The target was an archaeal DUF4258 domain-containing protein.

Target sequence: MIIVVIISEHAKEQLVKSGITENEVIEAIKNCEIIFEEIDPRFGTKKYSKLPLGTKSLIVVWFINKNNEEEVITAYWRRNRKWEK

Starting nanobody, numbered sequentially along the chain: QVQLQESGGGLVQPGGSLRLSCSASGSISNIYSMGWYRQALGKQRELVANIYSSGTTRYIDSVKGRFTISRDNAKNMVYLQMNSLKPEDTAVYFCNALKLERGRDTYVYSYWGQGTQVTVSS

Backbone model:
Amino acid sequence: MIIVVIISEHAKEQLVKSGITENEVIEAIKNCEIIFEEIDPRFGTKKYSKLPLGTKSLIVVWFINKNNEEEVITAYWRRNRKWEK
Amino acid sequence: QVQLQESGGGLVQPGGSLRLSCSASGSISNIYSMGWYRQALGKQRELVANIYSSGTTRYIDSVKGRFTISRDNAKNMVYLQMNSLKPEDTAVYFCNALKLERGRDTYVYSYWGQGTQVTVSS
């Protein structure tokens, strides 16, 4: 067995406050398009995955850590553009 | 721990069919997904198909329309029906399960079966 995704206690607390479930976060990372990447001194390549959910989308920000595990930094809701619906 | 056991591999002619089975046992609560990966000689292991706890399925493009993943939750079984097989489908096929372990942190663990050989050859 291998750890493939990590959601820290801090990240979990922030998810609850924002009404985001862990399953939604895992689905965004494992099944959804990376819509943006950026270089960060702490995390290397930060990856932004988008899970569409009706009129809004979940954005999950994550990176691949030193152990080759997908580690969650944060997540937030974003309203879809008019044509994304 | 989750134990996965594959069966159903074998030798088949091009255009033929096989059905792979994977049984899951042990600590099988909170399984997020189960699926099939394959590894051809000299290549990296690649996703073939996944089925999620929601019932949603996903396939790689090269198998769409030919392969079907399905699940029997009562038996904790996952199946891969492989139709219209081609020589390029030749590989060892591995069952995979992703399981959530919740605590202070949440971890998603990946579990693998031993693999079953599929050979498509005239």

All structures and binding changes described here were computer predictions, with no laboratory measurement behind them.

R104->I and Y109->F, in the nanobody's CDR3, left the modelled interaction about the same. I104 still touched target E9 but could not form arginine's salt bridge. F109 lay against target M1 and I3 as tyrosine had, suggesting that the hydroxyl was dispensable. The starting design remained the template.

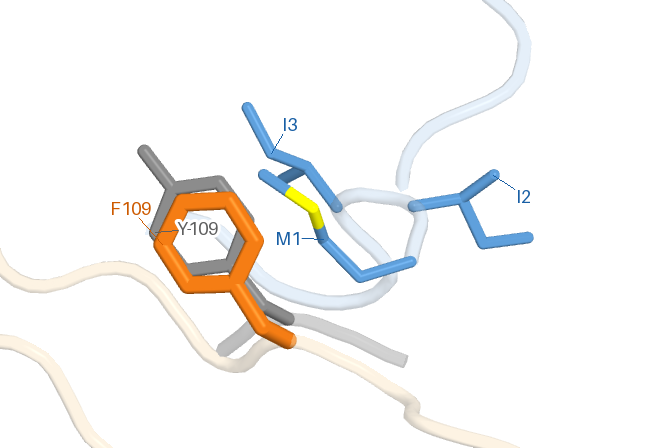
Y109->F beside target M1, I2 and I3, with the old side chain gray, the new one orange and target residues blue. These views use one predicted model apiece and draw its polar contacts as dashes; the text counts only contacts that most of the models share.

Y52->L and R58->F, in CDR2, made little difference to the modelled interaction. L52 lost the hydrogen bond to target N31 and only grazed it, while F58 stayed against N31 without the salt bridge to target E27. These polar contacts seemed to contribute little.

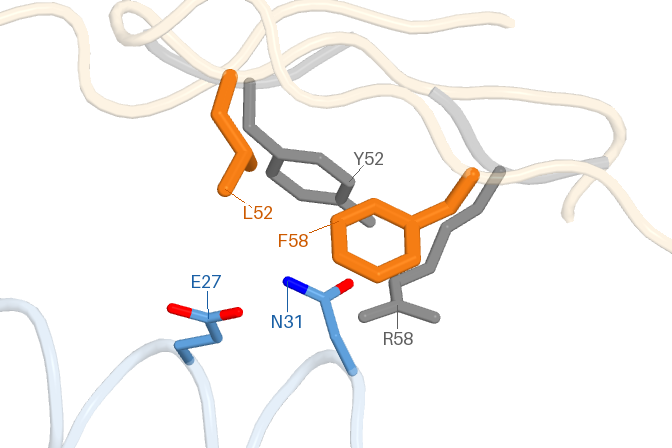
R58->F and Y52->L near target E27 and N31.

With R104->S and T106->V in CDR3, the modelled interaction became much weaker, and no reliable pose emerged. T106 had paired its backbone with target I7 and hydrogen-bonded to target K12 and E22. Valine has a similar shape but no hydroxyl, making it the likelier cause, since the salt bridge from R104 had already appeared expendable.

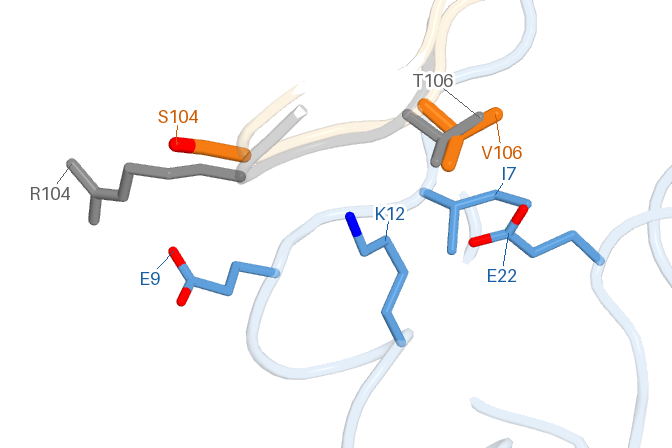
T106->V and R104->S with target I7, E9, K12 and E22.

R58->Q in CDR2 and Y109->N in CDR3 greatly weakened the modelled interaction, leaving the binder's position uncertain. Its salt bridge to target E27 had been lost harmlessly before, so suspicion fell on N109, a small polar residue replacing a ring that covered hydrophobic target M1 and I3.

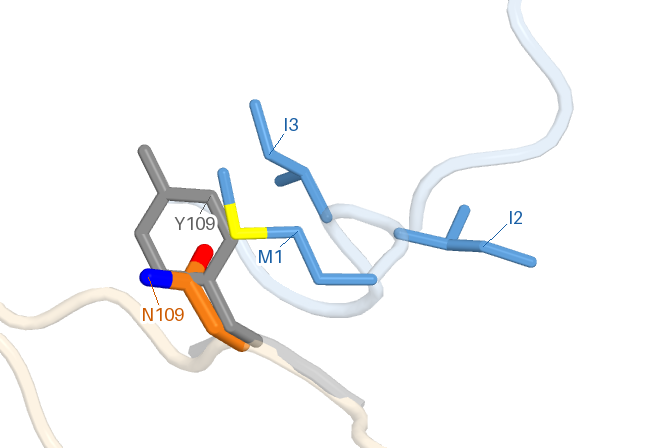
Y109->N near target M1, I2 and I3, with the variant overlaid on the template's pose.

L100->I and Y107->I, both in CDR3, strengthened the modelled interaction. I100 kept the contact with target I26, I107 touched target I3 but no longer I6, and binder R102 gained a hydrogen bond to target N23. Beta-branched residues favor extended backbones and may have steadied CDR3 along the target's first strand. This variant became the template.

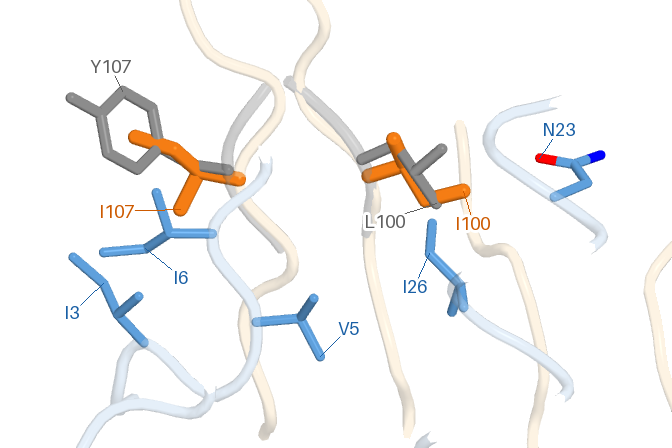
Y107->I and L100->I among target I3, V5, I6, N23 and I26.

I28->T and S33->A in CDR1, combined with the reversions I100->L and I107->Y, made the modelled interaction far weaker. Neither CDR1 position touched the target steadily, before or after. L100 still met target I26 and Y107 regained target I6, while binder R102 lost its bond to target N23. These small changes did not explain so large a drop.

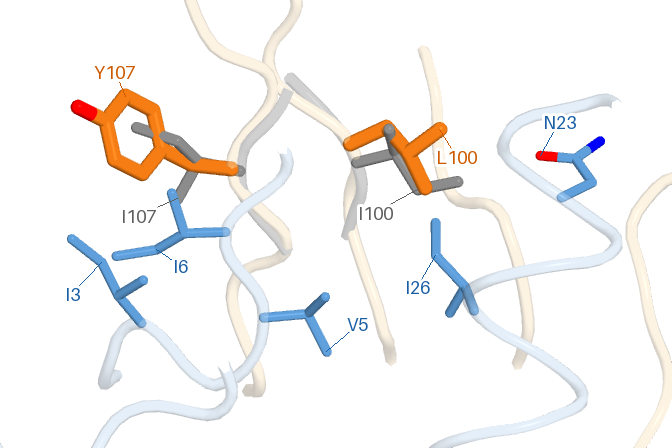
I107->Y and I100->L among target I3, V5, I6, N23 and I26.

The modelled interaction weakened sharply with Y32->P in CDR1 and Y109->H in CDR3. P32 still touched target I26, but H109 kept only target I3 and lost M1. The binder shifted, breaking its polar links to target N23, E27 and N31. Either proline's rigid backbone or histidine's smaller, more polar ring could have been responsible.

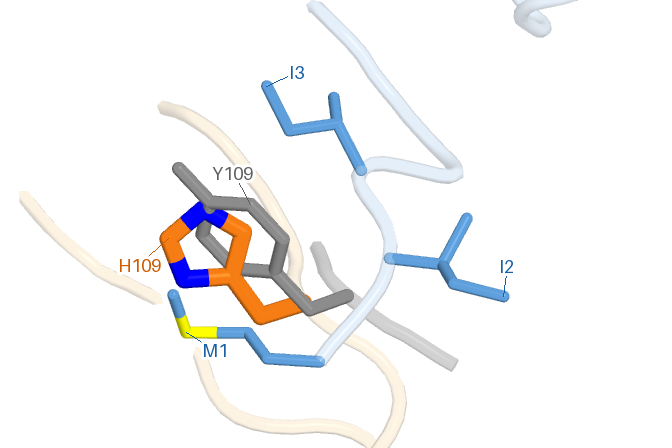
Y109->H beside target M1, I2 and I3.

L98->Y and S110->H in CDR3 gave a weaker modelled interaction. Y98 reached target V4 as well as K30, and H110 retained serine's backbone pairing with target I2 and its contact with V4. The contacts offered no clear reason, although two larger side chains beside V4 may have crowded each other.

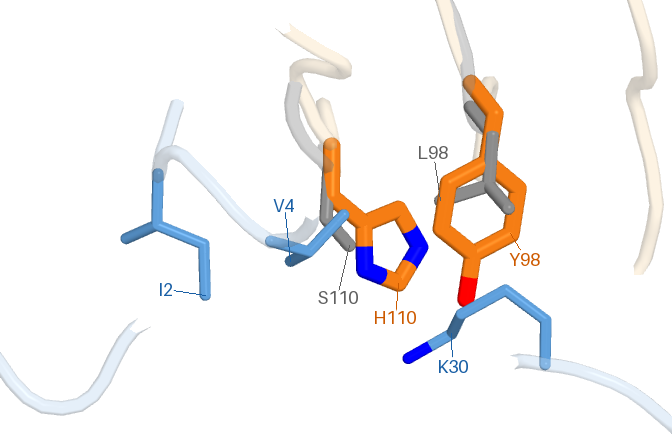
S110->H and L98->Y around target I2, V4 and K30.

After D105->T and I107->Y in CDR3, the modelled interaction was essentially unchanged. T105 stayed against target S8 but lost the hydrogen bond to the target E9 backbone, which now bonded to the backbone of binder R104. Y107 recovered target I6, and binder R58 lost its salt bridge. Tyrosine was thus tolerated at 107, and the template stayed as it was.

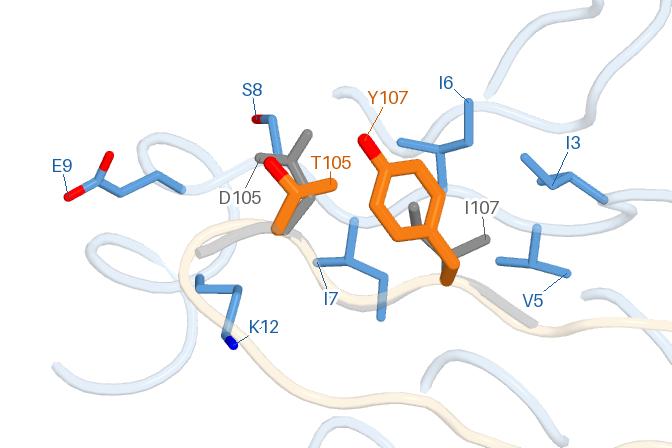
D105->T and I107->Y along target I3, V5, I6, I7, S8, E9 and K12.

R102->S and S110->F in CDR3 weakened the modelled interaction. S102 lost arginine's salt bridge to target E22 and hydrogen bond to N23. The pose shifted, with F110 pairing with the backbone of target I3 instead of I2 and leaning on I3, V5 and K30. The added hydrophobic contact apparently could not offset what was lost.

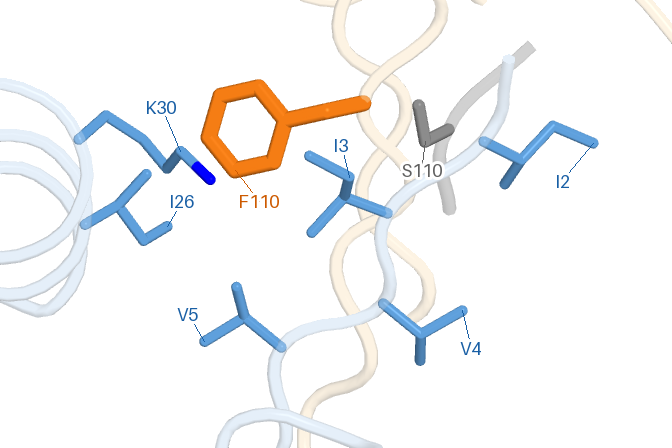
S110->F among target I2, I3, V4, V5, I26 and K30.

Y52->F in CDR2 and G103->D in CDR3 had no appreciable effect on the modelled interaction. F52 rested on target N31 without the hydrogen bond, which again looked optional. D103 kept glycine's bond to target K12, which ran through the binder's backbone and needed no particular side chain.

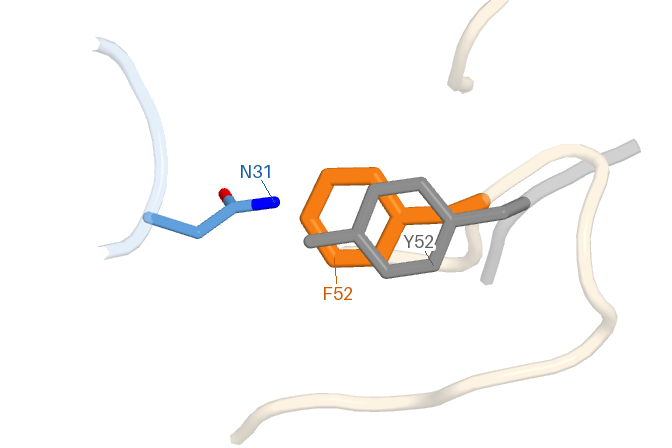
Y52->F beside target N31.

Combining R102->Y, R104->S, D105->G and Y109->E in CDR3 made the modelled interaction much weaker, with no dependable pose. The substitutions removed the arginines that had paired with target E22 and E9, stripped the side chain beside target S8, and put a charge where a ring had covered target M1 and I3. Any of these could have contributed.

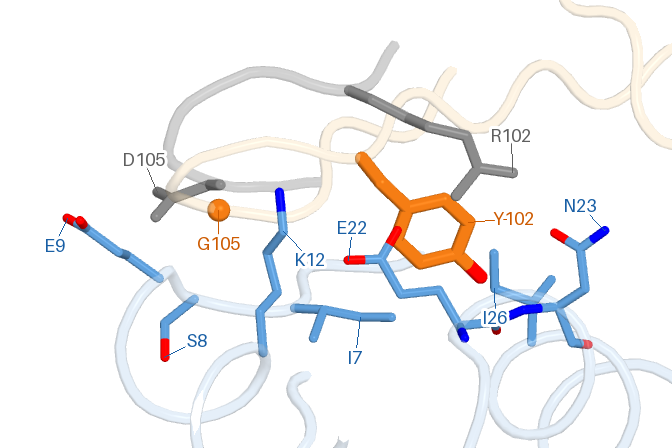
D105->G and R102->Y near target I7, S8, E9, K12, E22, N23 and I26, with the variant overlaid on the template's pose.

N50->D and Y52->F in CDR2, with R102->H and D105->Y in CDR3, produced a weaker modelled interaction. D50 lost a marginal contact with target N31, and F52 behaved as before. H102 offered target E22 only a hydrogen bond and no longer reached N23. Y105 touched target I6 and S8 but gave up the bond to E9's backbone. The CDR3 substitutions seemed the likelier causes.

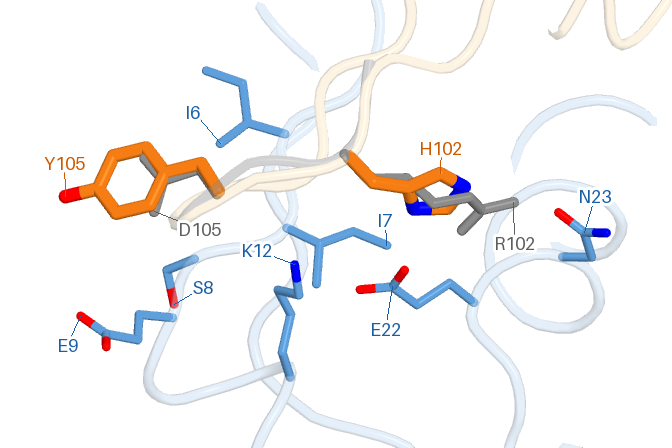
D105->Y and R102->H with target I6, I7, S8, E9, K12, E22 and N23.

With T56->S in CDR2 and L98->D in CDR3, the modelled interaction grew stronger. Position 56 made no steady target contact in either form. D98 kept leucine's contact with target K30 and added a salt bridge to it, the most plausible source of the gain. Binder framework residues Y37 and L47 now met target N31, while binder Y52 lost its hydrogen bond there and Y32 and I100 drew away from target I26. This variant became the template.

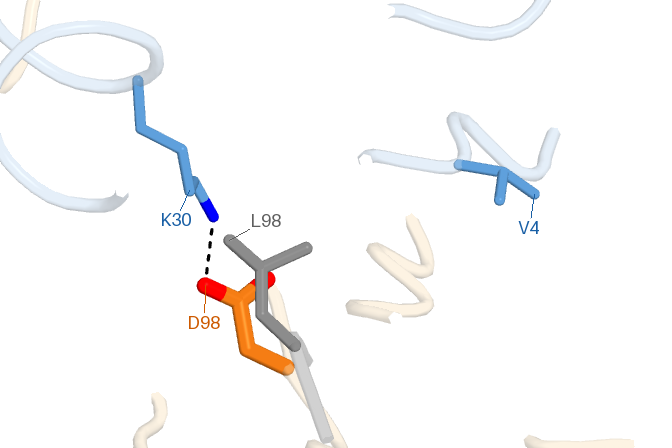
L98->D near target V4 and K30.

E101->D and D105->S in CDR3 left the modelled interaction at about the same strength. Position 101 stayed clear of the target. S105 reproduced aspartate's contact with target S8 and its bond to the E9 backbone, so the charge seemed unnecessary. Binder Y32 gained contact with target N23, and binder S110 lost a hydrogen bond to target K30. Neither substitution was kept.

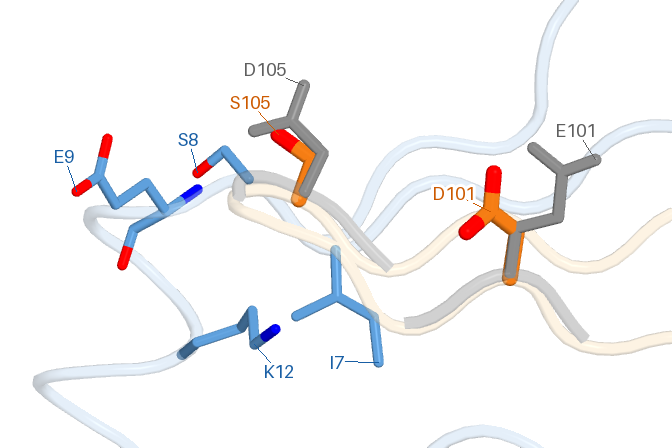
E101->D and D105->S with target I7, S8, E9 and K12.

R58->K in CDR2, together with R102->S, I107->L and S110->H in CDR3, weakened the modelled interaction greatly. K58 lost target E27 and S102 lost target E22 and N23, though L107 picked up target I6. In this template S110 paired with the backbone of target I3, whereas H110 only brushed the strand, and binder W112 also came away from target M1 and I3. Strand pairing and the R102 contacts were probably the costly losses.

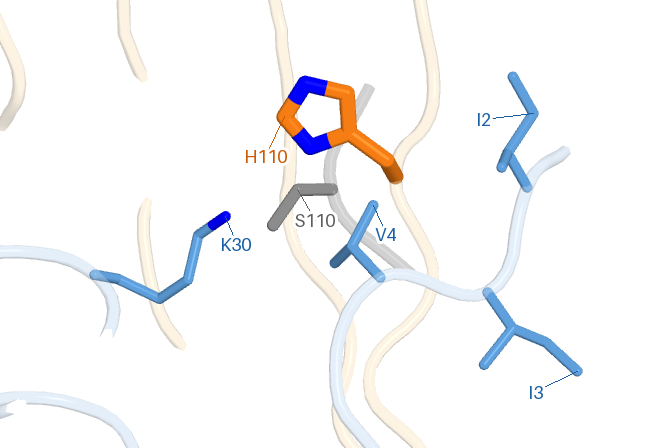
S110->H near target I2, I3, V4 and K30.

Y32->D in CDR1, S54->D and R58->N in CDR2, and D105->S in CDR3 led to a stronger modelled interaction. D32, D54 and N58 made no steady target contacts, so the salt bridge from 58 to target E27 was gone, while S105 preserved the contacts with target S8 and E9. Binder Y37 moved from target N31 to hydrogen-bond with E27 and K30. That rearrangement may have helped, but no single substitution could be credited. This variant became the template.

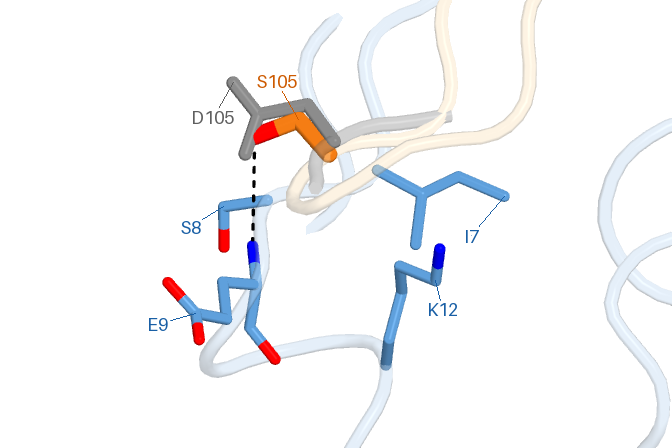
D105->S beside target I7, S8, E9 and K12.

I100->L and S105->N in CDR3 made the modelled interaction far weaker. The binder adopted a different pose, with L100 against target R79 instead of near N23 and I26, and N105 against target R78 instead of S8 and E9. Leucine had occupied the original site in the starting design, so the contacts left the cause unclear.

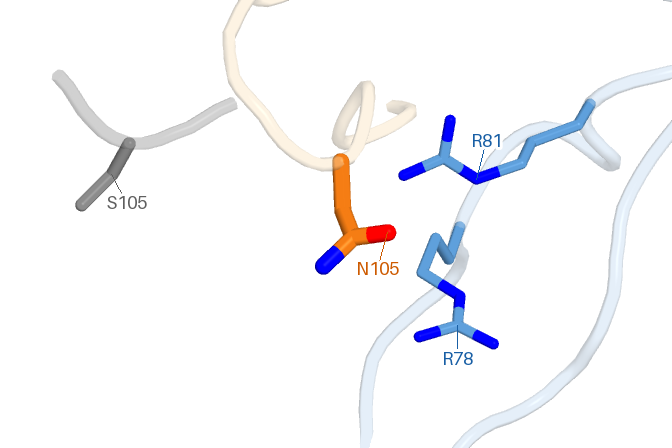
S105->N near target R78 and R81, with the template overlaid on the variant's pose.

The best design carried Y32->D, S54->D, T56->S, R58->N, L98->D, L100->I, D105->S and Y107->I. Its modelled interaction was much stronger than that of the starting nanobody, and its interface was predicted with confidence.

Final sequence: QVQLQESGGGLVQPGGSLRLSCSASGSISNIDSMGWYRQALGKQRELVANIYSDGSTNYIDSVKGRFTISRDNAKNMVYLQMNSLKPEDTAVYFCNADKIERGRSTIVYSYWGQGTQVTVSS

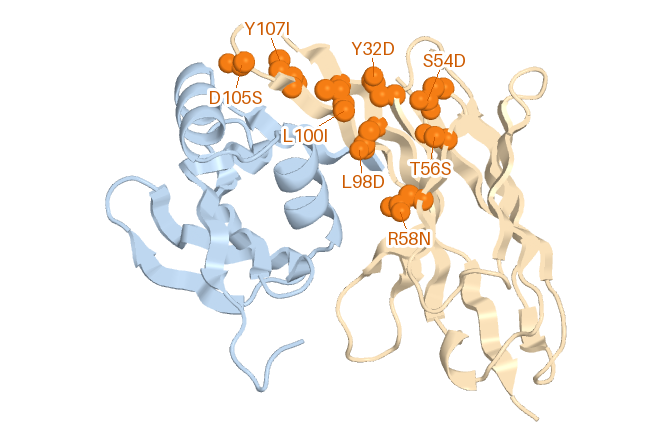
The final complex, with the target pale blue, the binder pale orange and side chains that differ from the start as orange spheres.

Overall, the predictions favored an extended CDR3 lying along the target's first strand, with binder T106, V108, S110 and W112 pairing their backbones with target I7, V5, I3 and M1. Hydrophobic side chains covered that strand: isoleucine or tyrosine at binder 107, valine at 108, and an aromatic ring at 109, which finally lay against target I2 and V4. Around it, the favored binder residues were R102 for target E22 and N23, T106 for K12 and E22, D98 for K30, and serine, threonine or aspartate at 105 beside S8. Binder framework residues Y37, Q44 and R45 extended the interface across target E27, K30 and C32 to I34, while CDR2's polar contacts appeared dispensable.

The predictions disfavored variants that replaced binder R102, removed the hydroxyl at 106, put asparagine, histidine or glutamate at 109, added bulk at 110, or returned 100 to leucine. Each of those substitutions was tested alongside others, so its individual cost remained an inference.